Substitutions in a minibinder against a Salinicoccus hemerythrin HHE cation binding domain-containing protein

Target sequence: MVGPALRKFDSHKAIHDAGLGGAKERIEGMRGLLEKKEYAHLAEEVDSFIEFVEGKIIVHADTEEEENGLYTVAVKNDPGLHDKVQHLIRDHDIMRIIAGKMKDEIRREDPDYQQLIDFANSVIIVNEIHSRDEEEALLEK

Starting binder sequence: MSAVERLIDRLEAEPTTVEEFAAAIEELQPIRERYLSGAAGASPEERERIIYKLRKALENLRSRMFDEATKEYNELMGRKPNQ

The site lay on a mostly helical surface of this hemerythrin-domain protein. The 83-residue starting binder met it mainly through helix 3, which ran from target E38 and H41, past target K56 and I15, to target R7 and K8. Helix 2 added contacts with target L33 and E45. All structures and binding effects described here were computed, and none was measured in a laboratory.

1. The first candidate carried R32Y, in helix 2, where the arginine had formed a salt bridge with target E45. It came out behind the starting design in the prediction. The tyrosine packed against E45 and hydrogen-bonded to it, while binder R62 lost its packing on target R26 and F52. New polar contacts elsewhere apparently did not make up for that loss and the missing charge pair.

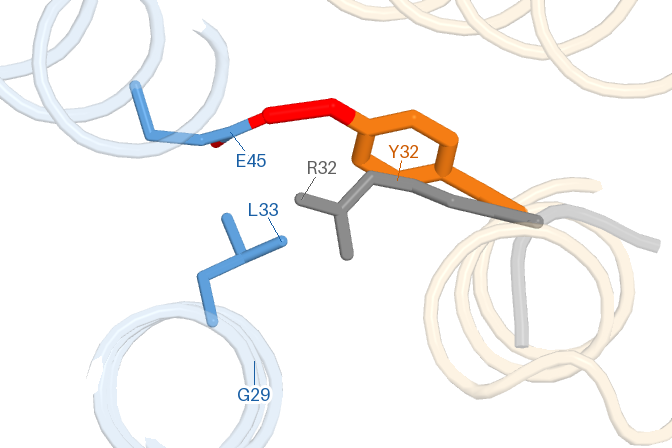
R32Y near target G29, L33 and E45, with the old side chain in gray, the new one in orange and target residues in blue. Here and below, any dashes link polar atoms that lie close in one sampled model; the text counts only contacts that most of the models share.

2. E59L and F66H were tried together in helix 3. E59 had hydrogen-bonded to target S48, and F66 had nestled among target I15, A18, G19, K56, I57 and H60. Predicted binding was far weaker. The binder shifted, placing the leucine against target E25 and R26, and the histidine kept only I15 and K56. A more polar ring may have suited this largely nonpolar pocket poorly, though the two effects could not be separated.

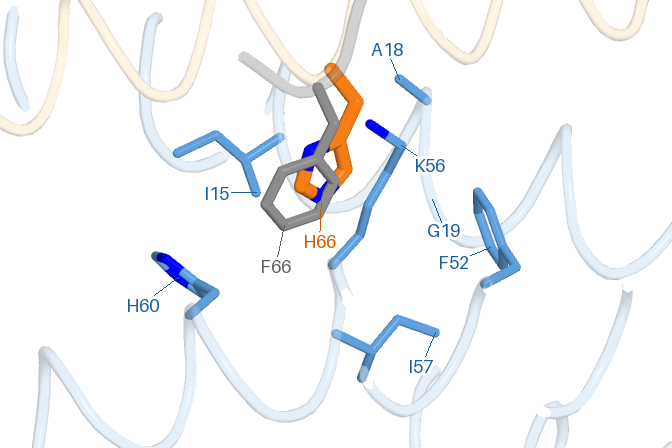
F66H among target I15, A18, G19, F52, K56, I57 and H60.

3. F66M changed the same pocket-filling phenylalanine on its own. The candidate was inferior by the score. Methionine still reached target I15, A18, K56 and I57, but not G19 or H60, suggesting that a flexible hydrophobic chain filled the space less well than a broad ring.

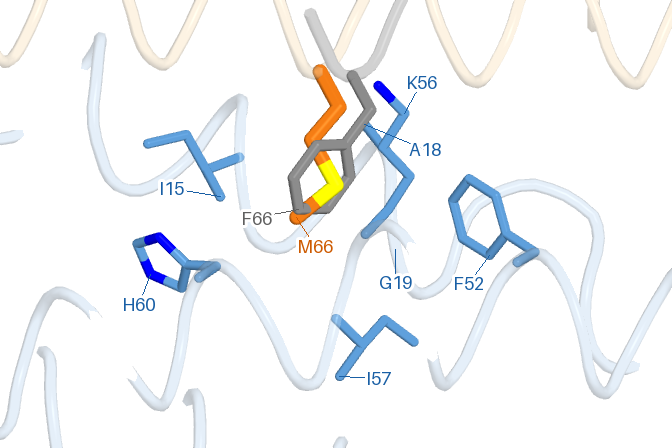
F66M with the surrounding target residues, including I15, G19 and H60.

4. R47Y replaced a helix 3 arginine that had paired with target E38. It was predicted to be very harmful. The binder could no longer be placed reliably on the target. The salt bridge may have helped position this end of the helix, but there were no dependable new contacts to examine.

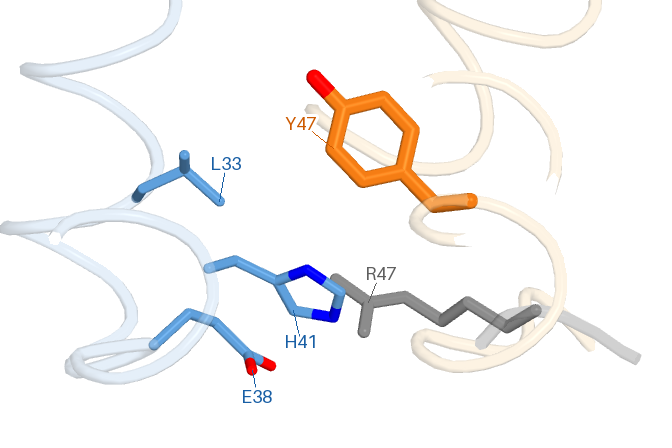
R47Y laid onto the earlier design's pose, beside target L33, E38 and H41.

5. F66K put lysine in place of the ring lying against target I15, K56 and I57. This candidate fell far behind in the prediction, and the starting design remained the current lead. No trustworthy pose emerged. Burying a positive charge in a nonpolar pocket, next to target K56, would probably have been costly.

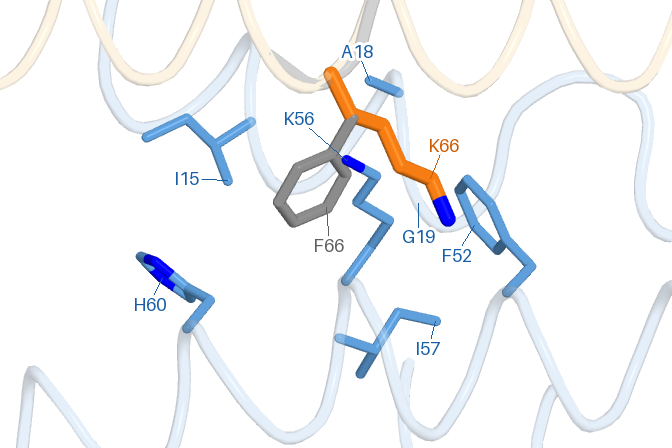
F66K overlaid on the earlier pose, near target I15, F52, K56 and I57.

6. L36Y enlarged a helix 2 residue that had rested on target L33. Predicted binding was stronger, and the candidate became the current lead. Tyrosine kept the L33 contact, added packing against target H41 and E45, and hydrogen-bonded to E45. A ring with a polar tip seemed to suit this partly hydrophobic, partly charged patch.

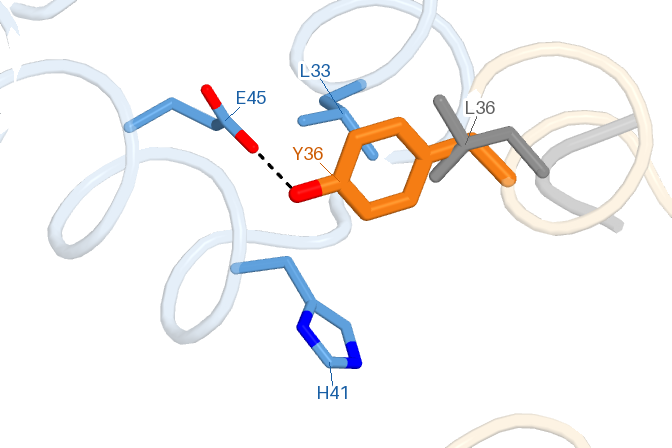
L36Y beside target L33, H41 and E45.

7. Y36N then exchanged that tyrosine, which spanned target L33, H41 and E45, for a short amide. The result was inferior by the score, so Y36 stayed. Asparagine made no lasting contact, probably for lack of reach, and the salt bridge from binder R32 to target E45 also disappeared.

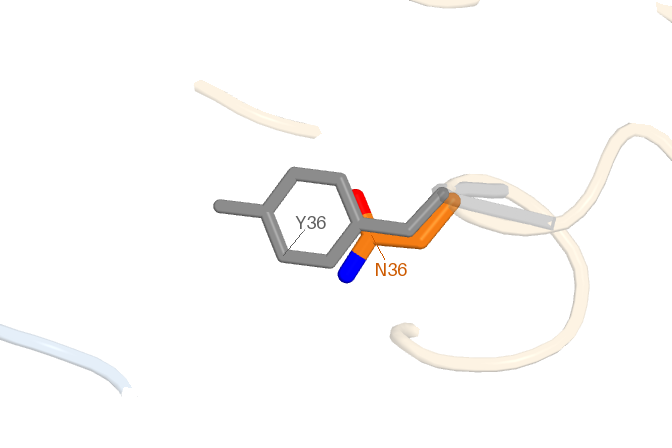
Y36N, with the previous binder laid onto the new pose.

8. S63E altered a helix 3 serine that had hydrogen-bonded to target K56. Predicted binding became much weaker. The glutamate lay against K56 without forming a salt bridge. Crowding, or repulsion from nearby binder D67, was possible, but the contacts did not explain so large a loss.

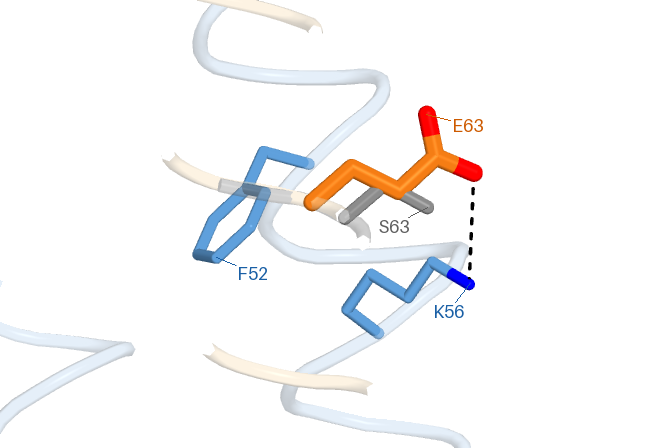
S63E next to target F52 and K56.

9. Y73F and L76A came together near the end of helix 3. Y73 had lain against target S11, H12 and I15, and L76 against target R7 and K8. The pair was predicted to be helpful, and both were carried forward. Phenylalanine kept the same partners, whereas alanine touched only K8. Removing a hydroxyl or trimming bulk may have eased the fit, but neither substitution could be credited alone.

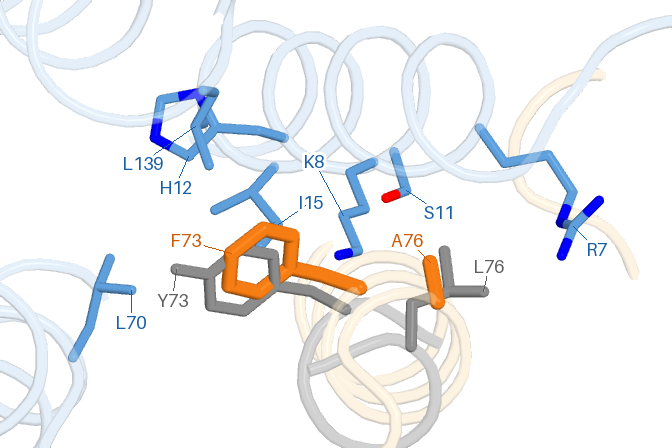
Y73F and L76A with target residues including R7, K8, S11, H12 and I15.

10. The next candidate combined R47E with R79H. R47 had formed a salt bridge with target E38, while R79, in a loop, had only grazed target N68 and L70. It came out behind the current lead in the prediction. The glutamate found no steady partner, the histidine brushed target T63 and N68, and binder R32 and Y36 lost contacts with target E45. Charge reversal beside E38 was a plausible cause, although it was not tested alone.

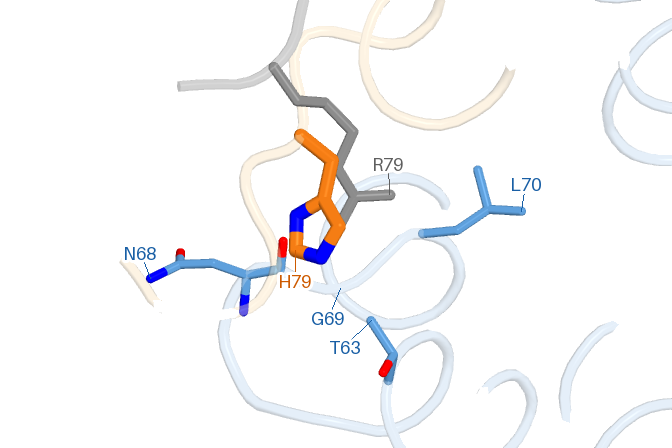
R79H near target T63, N68, G69 and L70.

11. F66L and F73I swapped two rings for branched aliphatic side chains. F66 had occupied the pocket around target I57 and H60, and F73 had covered target S11, H12 and I15. By the score, the candidate was far inferior. Its pose was too uncertain to interpret. The smaller side chains may have left gaps, at either position or both.

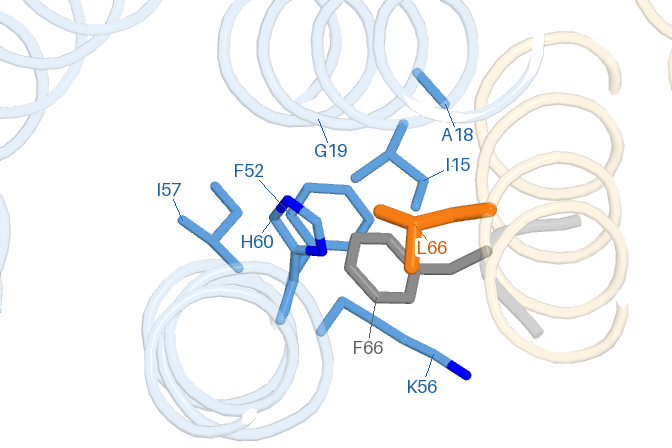
F66L laid onto the earlier pose, among target residues including I15, I57 and H60.

12. R62Y replaced a helix 3 arginine that had packed against target F52 and R26, close to the latter's positive charge. It came out ahead in the prediction and became the current lead. The binder shifted, and the tyrosine settled on target A18, G21 and G22. Binder R32 traded target E45 for E25, binder E48 paired with target K36, and binder Y36 left target L33 and H41. The gain probably reflected relief of charge repulsion and a ring lying close against small residues, though the new pose may also have contributed.

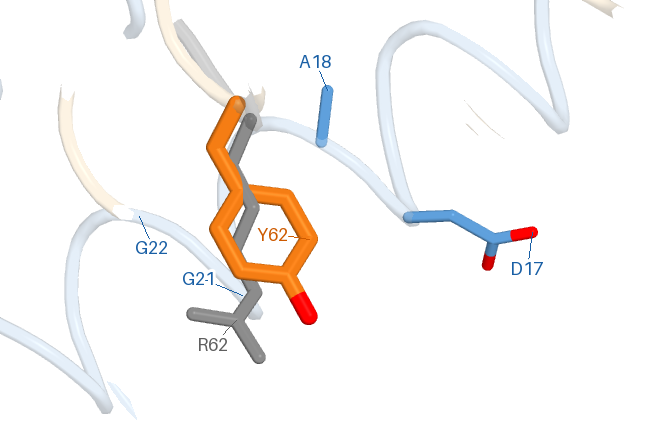
R62Y by target D17, A18, G21 and G22, with the previous binder laid onto the new pose.

13. F66S removed the ring that, even after the shift, had sat among target I15, A18, G19, K56, I57 and H60. The substitution was predicted to be severely harmful. Serine made only glancing contact with I15, A18 and K56, presumably leaving most of the pocket unfilled.

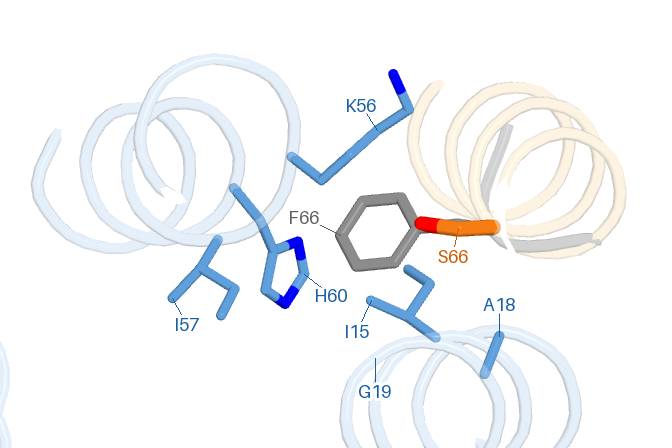
F66S among target I15, A18, G19, K56, I57 and H60.

14. R79Q changed the loop arginine, which by now had a salt bridge to target E66 and a hydrogen bond to the backbone of target N68. Predicted binding was about the same, and the current lead was kept. Glutamine hydrogen-bonded to target R7 instead, suggesting that this edge position could exchange polar partners at little cost.

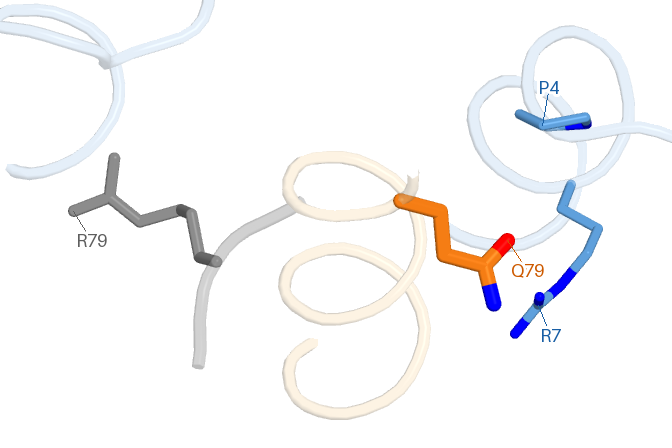
R79Q near target P4 and R7, with the previous binder laid onto the new pose.

15. E48P replaced a helix 3 glutamate that had paired with target K36 while lying near the like-charged target E38. It was predicted to be harmless, but brought no gain and was not adopted. Proline had no persistent target contact. Losing an attraction and a repulsion together may have balanced out, and proline is often tolerated near the start of a helix.

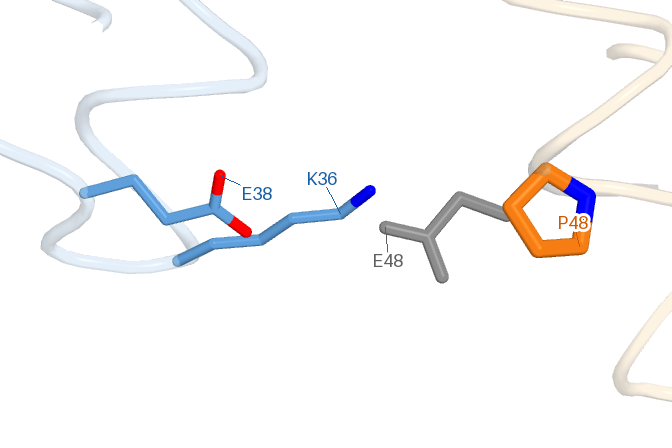
E48P beside target K36 and E38.

16. R55Q shortened a helix 3 residue that had lain on target E25 and G29 and formed a salt bridge with target E45. The candidate finished roughly level in the prediction, so R55 stayed. Glutamine hydrogen-bonded to E45, binder S63 gained a hydrogen bond to target R26, and binder D67 packed against target K56. These contacts may have offset the lost charge pair.

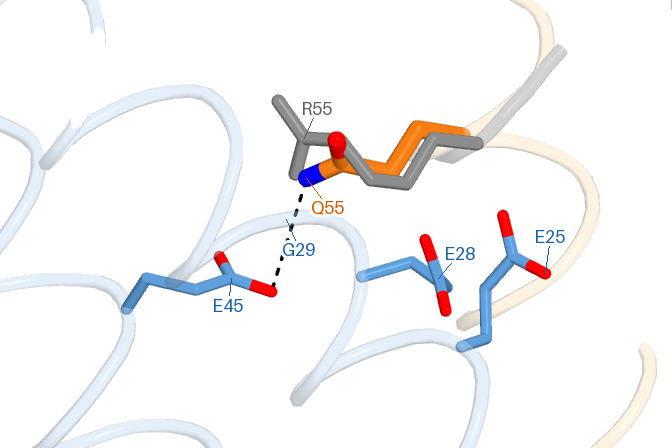
R55Q near target E25, E28, G29 and E45.

The best design overall was candidate 12, carrying L36Y, R62Y, Y73F and L76A. Its predicted binding was far stronger than that of the starting design, and its interface was modelled with confidence.

Final binder sequence: MSAVERLIDRLEAEPTTVEEFAAAIEELQPIRERYYSGAAGASPEERERIIYKLRKALENLYSRMFDEATKEFNEAMGRKPNQ

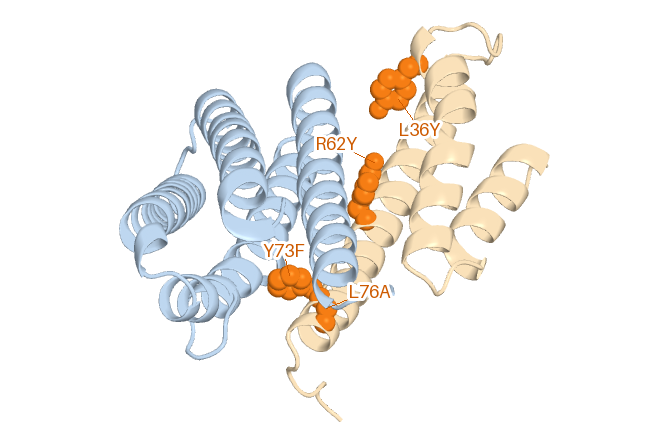
The final complex, with the target in pale blue, the binder in pale orange and the substituted side chains as orange spheres.

For this target, the predictions favored a helix with an aromatic, hydrophobic face. Its centre was binder F66, in the pocket formed by target I15, A18, G19, K56, I57 and H60. Flanking it were tyrosine at 62, over target A18, G21 and G22, and phenylalanine at 73, favored together with alanine at 76. Binder M65, A69 and M77 completed the nonpolar strip.

Around that core, the favored design formed salt bridges, including binder R32 to target E25 and binder D67 to target K56, while binder positions 48, 55 and 79 each tolerated an uncharged replacement. Tyrosine at 36 and arginine at 47 were favored in the earlier pose, but neither belonged to the final interface. The predictions argued against smaller, polar or charged residues at 66, glutamate at 63, and, in the earlier pose, tyrosine in place of the salt-bridging arginines at 32 and 47.